What Makes a Better Nanobody Against a Streptomyces Acyltransferase Domain

The target is an acyltransferase domain-containing protein from Streptomyces hygroscopicus.

Target sequence: VFVFPGQGSQWTGMGAQLLATSPVFAARMHECAQALAPFTDWDLIDVITSAPGAPGLDRVDVVQPATFAIMVSLAALWQANGIHPDAV

Starting nanobody, numbered sequentially along the chain: QVQLQESGGGLVQAGGSLRLSCAASGSILIILAMGWYRQAPGKEREQVAGIFLGGFTKYADSVKGRFTISRDNDTVYLQMNSLKPEDTAVYYCAALVVPEDSGLPLKAYWGQGTQVTVSS

Here is the predicted structure of the unmutated complex.
Amino acid sequence: VFVFPGQGSQWTGMGAQLLATSPVFAARMHECAQALAPFTDWDLIDVITSAPGAPGLDRVDVVQPATFAIMVSLAALWQANGIHPDAV
Amino acid sequence: QVQLQESGGGLVQAGGSLRLSCAASGSILIILAMGWYRQAPGKEREQVAGIFLGGFTKYADSVKGRFTISRDNDTVYLQMNSLKPEDTAVYYCAALVVPEDSGLPLKAYWGQGTQVTVSS
Repeated sequence: VFVFPGQGSQWTGMGAQLLATSPVFAARMHECAQALAPFTDWDLIDVITSAPGAPGLDRVDVVQPATFAIMVSLAALWQANGIHPDAV
Repeated sequence: QVQLQESGGGLVQAGGSLRLSCAASGSILIILAMGWYRQAPGKEREQVAGIFLGGFTKYADSVKGRFTISRDNDTVYLQMNSLKPEDTAVYYCAALVVPEDSGLPLKAYWGQGTQVTVSS
């Protein structure tokens, strides 16, 4: 069963940890970063890792795409470990 | 199988207006963003304008106040006013899509481009 808690800042903290520790999550996040690049003046990985100079999650054009990228990458991690997102 | 189809390009005199449109079709779950890009001969492709789900818009500094992006469902428009010769370029539509049938979580799709020529 998938539970998606809270709003963006909780997700980005988890996202940074998963980027460092999960190859599946990291691969999906980098795919999302490549897809986002033509539409953004910021880098997804920089936002998730809170790199110096990265925009904050108080901008709607940052928080919405970043949160979505985290959700789909988390779903891929759960599927790789045998947990399907729509199983309840 | 997502396709983007641009229309509305052409030749116009400086000071004139054009309206570009781009319709997205195919196996789409959601379109998170759409945008317009341009490439002049010998130059890099640059973003002209973008519109995100929820209505947030952004523009290149060179077109602010002259160009307006808008979206109606799966169609994006670019109203270009007060056109200048330096606006001459091939204009490309792009969409950031969650495709229904590709297995990828997020993918950018591009149109074939439409020529805009502004004569002085």

All structures and outcomes here are computed predictions, and none has been checked by experiment.

Trial 1. Problem: What happens if the binder's valine 98 changes to isoleucine and lysine 107 to leucine, both in CDR3? Solution: Predicted binding is greatly improved, and this becomes the running best. Val98 rested on target Phe68, whereas the longer Ile98 reaches target Val72. Position 107 only grazes target Ala35 either way. The backbones of binder Ser102 and Gly103 gain hydrogen bonds to target Gln79 and Arg28, respectively. The loop may sit better, but neither change can be credited alone.

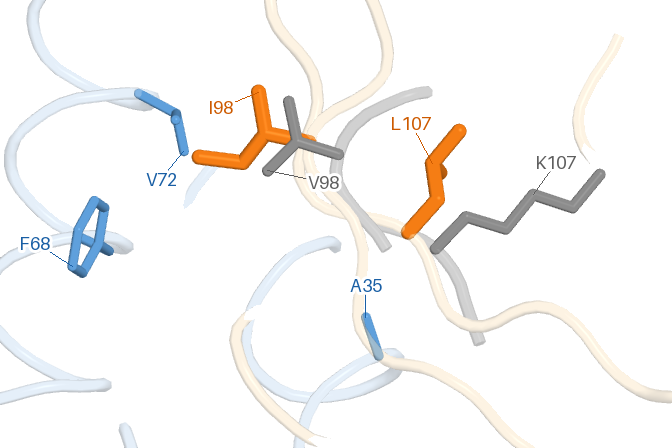
Valine 98 to isoleucine and lysine 107 to leucine near target Ala35, Phe68 and Val72, with old side chains gray, new ones orange and target residues blue. The close-ups each come from a single predicted structure, whose polar contacts are dashed; some don't hold up in repeat predictions, and the text doesn't count them.

Trial 2. Problem: How does the running best respond to leucine 96 to phenylalanine and leucine 104 to proline, in CDR3? Solution: The pair is predicted to be severely damaging and is dropped. Leu96 lay against target Ala35, Leu36 and Phe39, while Leu104 brushed target Arg28 and Val72. The variant has no reliable placement. The ring may crowd its site, or proline may distort the loop.

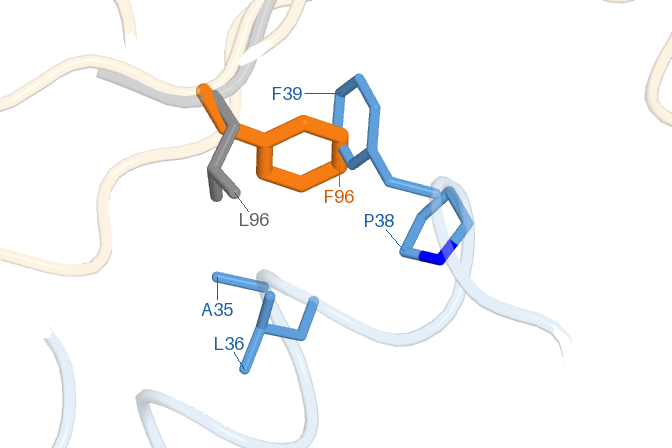
Leucine 96 to phenylalanine, overlaid on the earlier pose, with target Ala35, Leu36 and Phe39.

Trial 3. Problem: What does alanine 33 to arginine do in CDR1? Solution: It is expected to reduce affinity sharply and is not kept. Arg33 retains alanine's contact with target Phe39 and adds a hydrogen bond to its backbone. However, binder Phe52 leaves Phe39 for target Asp61, and binder Phe56 picks up target Val60. The long, charged side chain probably displaces useful aromatic packing.

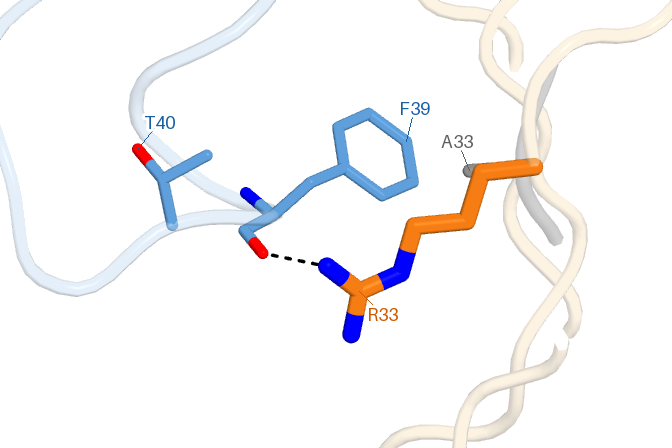
Alanine 33 to arginine beside target Phe39 and Thr40.

Trial 4. Problem: What follows from phenylalanine 56 to leucine in CDR2, with alanine 108 to valine in CDR3? Solution: Predicted binding is essentially unchanged, so the running best stands. Leu56 lies against target Asp61 as the ring did, and position 108 trades target Ala35 for Phe39. Both sites stay nonpolar and in contact, which may explain the tolerance.

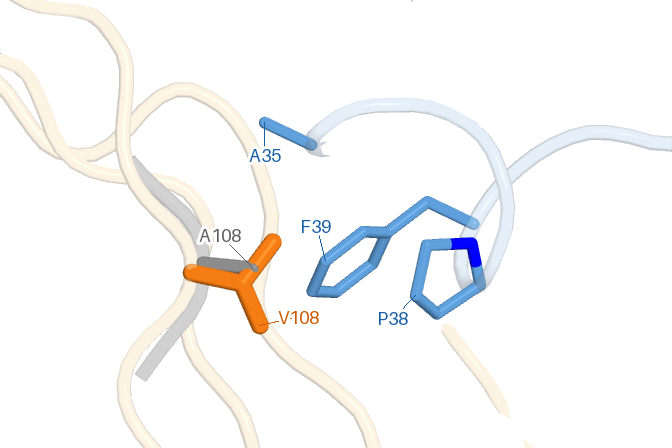
Alanine 108 to valine near target Ala35, Pro38 and Phe39.

Trial 5. Problem: How does leucine 32 to phenylalanine in CDR1 fare alongside proline 105 to alanine in CDR3? Solution: The combination is computed to be unfavorable and is set aside. Phe32 keeps target Phe68 and adds Pro65, while position 105 still only skims target Arg28. Other contacts form, including a hydrogen bond from binder Tyr37 to the target Phe39 backbone, but binder Ser102 loses its bond to target Gln79. That loss may outweigh the additions.

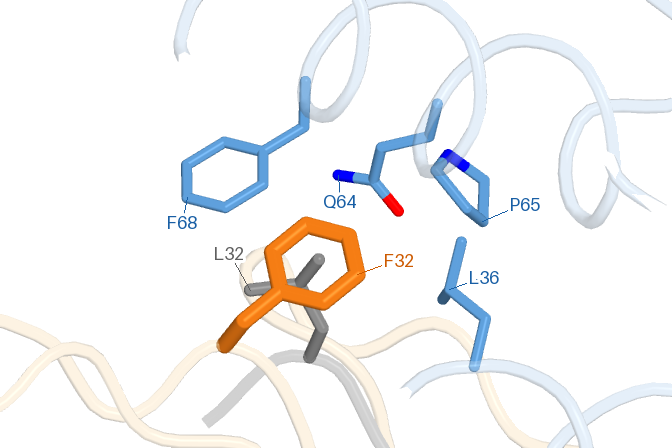
Leucine 32 to phenylalanine among target Leu36, Gln64, Pro65 and Phe68.

Trial 6. Problem: What about leucine 32 to tyrosine, with serine 102 to aspartate in CDR3? Solution: Predicted binding is greatly reduced, and both changes are discarded. Tyr32 still meets target Phe68, but binder Ile30 loses that ring, and Asp102 gives up serine's backbone bond to target Gln79. CDR2 gains contacts, including a salt bridge from binder Lys58 to target Asp61, which apparently cannot compensate.

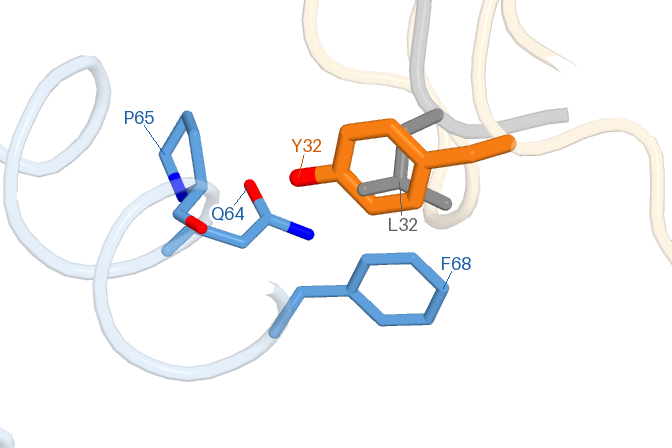
Leucine 32 to tyrosine near target Gln64, Pro65 and Phe68.

Trial 7. Problem: What is the effect of leucine 96 to glutamine alone? Solution: It is predicted to be very harmful and is rejected. Leucine covered target Ala35, Leu36 and Phe39; with glutamine, the binder cannot be placed with confidence. The two are similar in size, so the likely cost is putting a polar amide against a greasy patch.

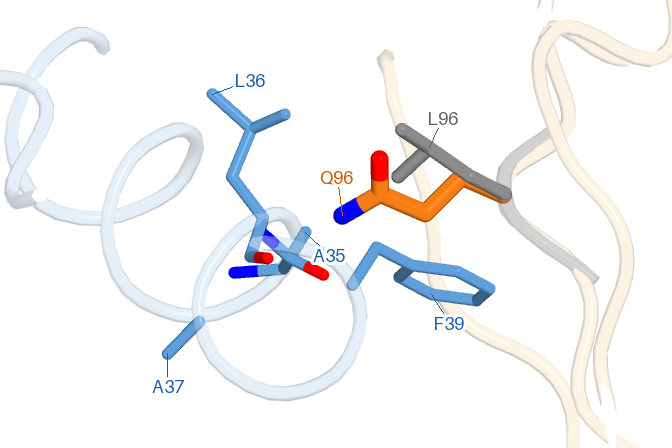
Leucine 96 to glutamine, superimposed on the earlier pose, with target Ala35, Leu36 and Phe39.

Trial 8. Problem: What comes of alanine 94 to methionine, at the base of CDR3? Solution: The change is computed to be strongly unfavorable, and alanine stays. Its methyl group sat against target Phe39, whereas methionine yields no dependable complex. Both are nonpolar, which suggests a lack of room.

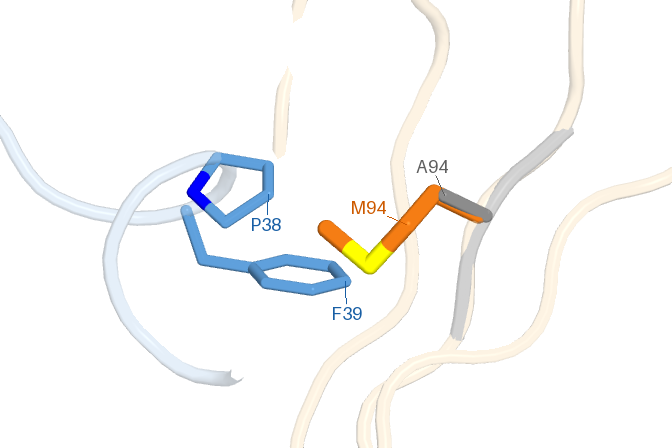
Alanine 94 to methionine, laid over the earlier pose, beside target Pro38 and Phe39.

Trial 9. Problem: How do glycine 103 to glutamate and leucine 107 to histidine affect CDR3? Solution: They are predicted to be tolerated, without displacing the running best. Glu103 keeps the hydrogen bond to target Arg28, plausibly because the bond uses the binder's backbone. His107, like leucine, scarcely reaches target Ala35.

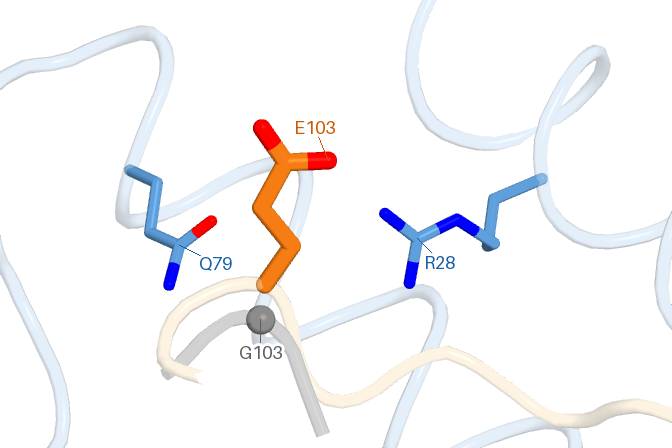
Glycine 103 to glutamate with target Arg28 and Gln79.

Trial 10. Problem: And what of alanine 94 to tryptophan? Solution: A large drop in affinity is expected, so the change is left behind. Alanine's contact with target Phe39 again gives way to an uncertain pose. A flexible chain and a rigid ring system fare alike here, strengthening the inference that space is tight.

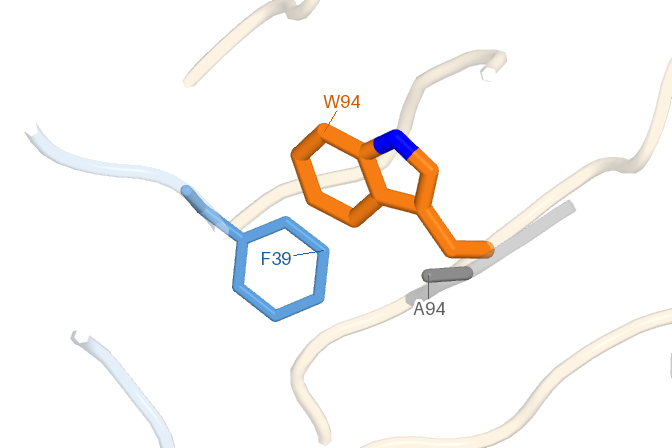
Alanine 94 to tryptophan next to target Phe39.

Trial 11. Problem: What happens with leucine 106 to glycine in CDR3? Solution: This is predicted to be highly damaging, and the running best holds. Leu106 pressed against target Cys32, and without it no trustworthy pose emerges. Glycine probably removes a hydrophobic anchor and may also loosen the loop.

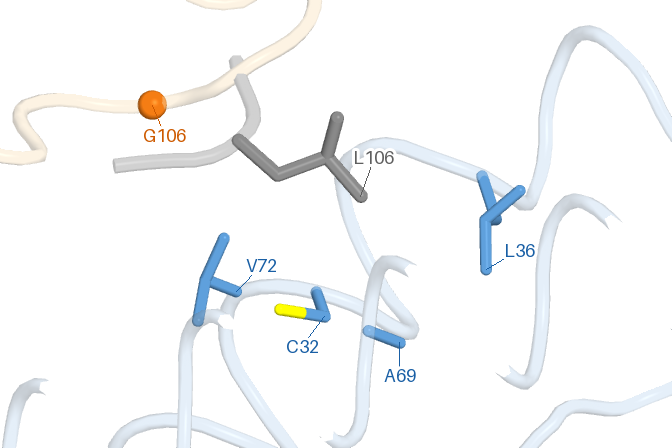
Leucine 106 to glycine, overlaid on the earlier pose, with target Cys32, Leu36, Ala69 and Val72.

Trial 12. Problem: What results from leucine 53 to threonine in CDR2, plus proline 105 to glutamine? Solution: Predicted binding is reduced, and neither is retained. Position 53 remains at the fringe of target Gln64. Gln105 lies against target Arg28, which proline only grazed, and hydrogen bonds to target Glu31. Binder Ser102 again loses its bond to target Gln79, a possible cause, though the two changes cannot be separated.

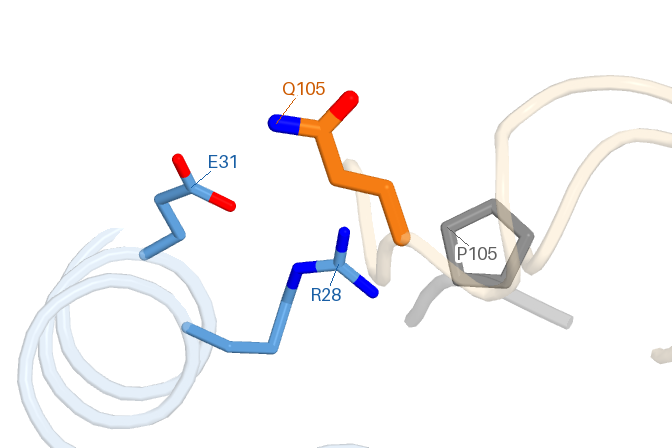
Proline 105 to glutamine beside target Arg28 and Glu31.

Trial 13. Problem: How does leucine 104 to tyrosine fare? Solution: It is predicted to be harmless but no gain, so leucine remains. Leu104 lightly touched target Arg28 and Val72, while tyrosine rests on target Val88. This side chain seems to be peripheral, with room for a ring.

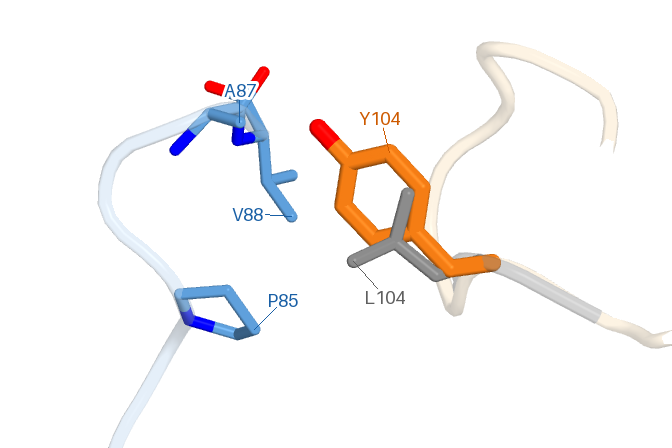
Leucine 104 to tyrosine near target Pro85, Ala87 and Val88.

Trial 14. Problem: What does leucine 106 to methionine do? Solution: It is expected to enhance affinity and gives a new running best. Leucine's contact was with target Cys32; methionine reaches Cys32, Leu36, Phe68 and Ala69. Its flexible, unbranched chain probably fills this hydrophobic hollow between helices more completely, consistent with the cost of glycine here.

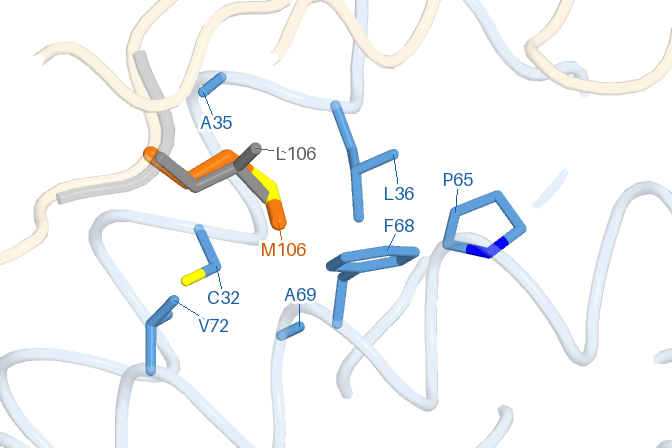
Leucine 106 to methionine among target Cys32, Leu36, Phe68 and Ala69.

Trial 15. Problem: What follows from lysine 58 to leucine in CDR2, with isoleucine 98 to arginine? Solution: Predicted binding is sharply reduced, and both are dropped. In the running best, Lys58 skirts target Phe39, Thr40 and Asp41, and Ile98 lightly touches target Phe68 and Val72. The variant has no convincing pose. Arginine's charge may suit that nonpolar surface poorly, though losing lysine near Asp41 could also matter.

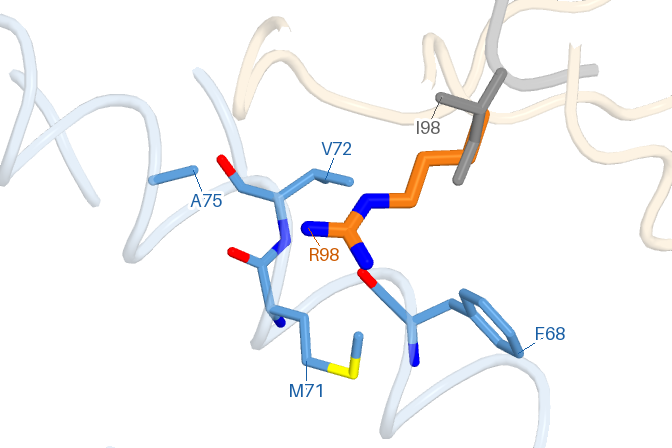
Isoleucine 98 to arginine, superimposed on the earlier pose, with target Phe68, Met71, Val72 and Ala75.

Trial 16. Problem: What is the effect of leucine 32 to isoleucine with proline 105 to arginine? Solution: The pair is predicted to be advantageous and is carried forward. Ile32 preserves the contact with target Phe68, and binder Phe52 gains target Pro65. Where proline only brushed target Arg28, Arg105 forms a salt bridge with target Glu31. That attraction may outweigh the nearby like charge of Arg28, but Ile32 could also contribute.

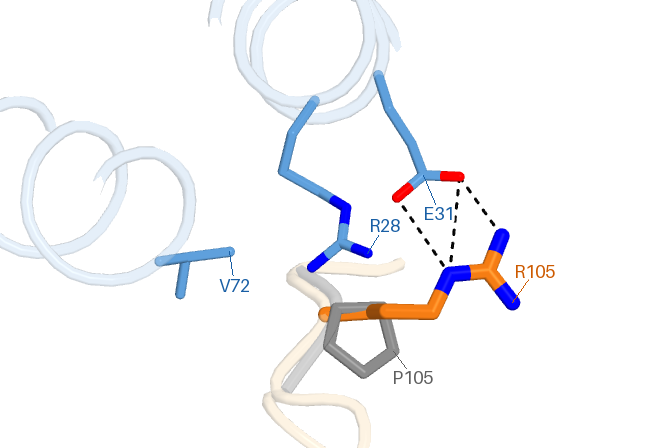
Proline 105 to arginine with target Arg28, Glu31 and Val72.

The design from trial 16 is the overall best, carrying Ile32, Ile98, Arg105, Met106 and Leu107. Its predicted binding is greatly improved over the start, and its modelled interface is moderately confident.

Final sequence: QVQLQESGGGLVQAGGSLRLSCAASGSILIIIAMGWYRQAPGKEREQVAGIFLGGFTKYADSVKGRFTISRDNDTVYLQMNSLKPEDTAVYYCAALVIPEDSGLRMLAYWGQGTQVTVSS

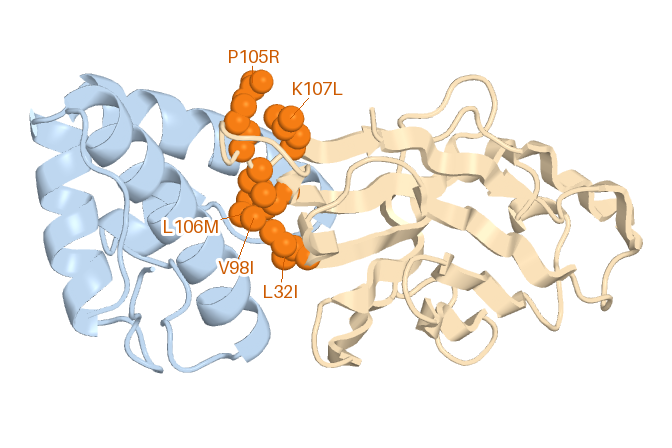
The final complex, with the target pale blue, the binder pale orange and side chains that differ from the start as orange spheres.

What does this target want from a binder? The predictions favor closely fitted nonpolar side chains over target Cys32, Ala35, Leu36, Phe39, Phe68 and Val72. On the binder, that means leucine at 96, methionine at 106 and small alanines at 33 and 94, where target Phe39 appears to leave little room. Isoleucines at 32 and 98 cover target Phe68, although each arrived with another change. Binder Phe52 also lies against Phe39, while framework Tyr37 and Trp110 hold target Pro38.

At the polar rim, the favored design bonds to target Arg28 through the backbone of binder positions 103 and 104, and pairs Arg105 with target Glu31. Binder positions 56, 103, 104, 107 and 108 accept the substitutions noted as tolerated. The predictions argue against bulk at 94, arginine at 33, glutamine at 96 and glycine at 106. Less certainly, since they were tried only in pairs, they also discourage aromatic rings at 32 and 96 and arginine at 98.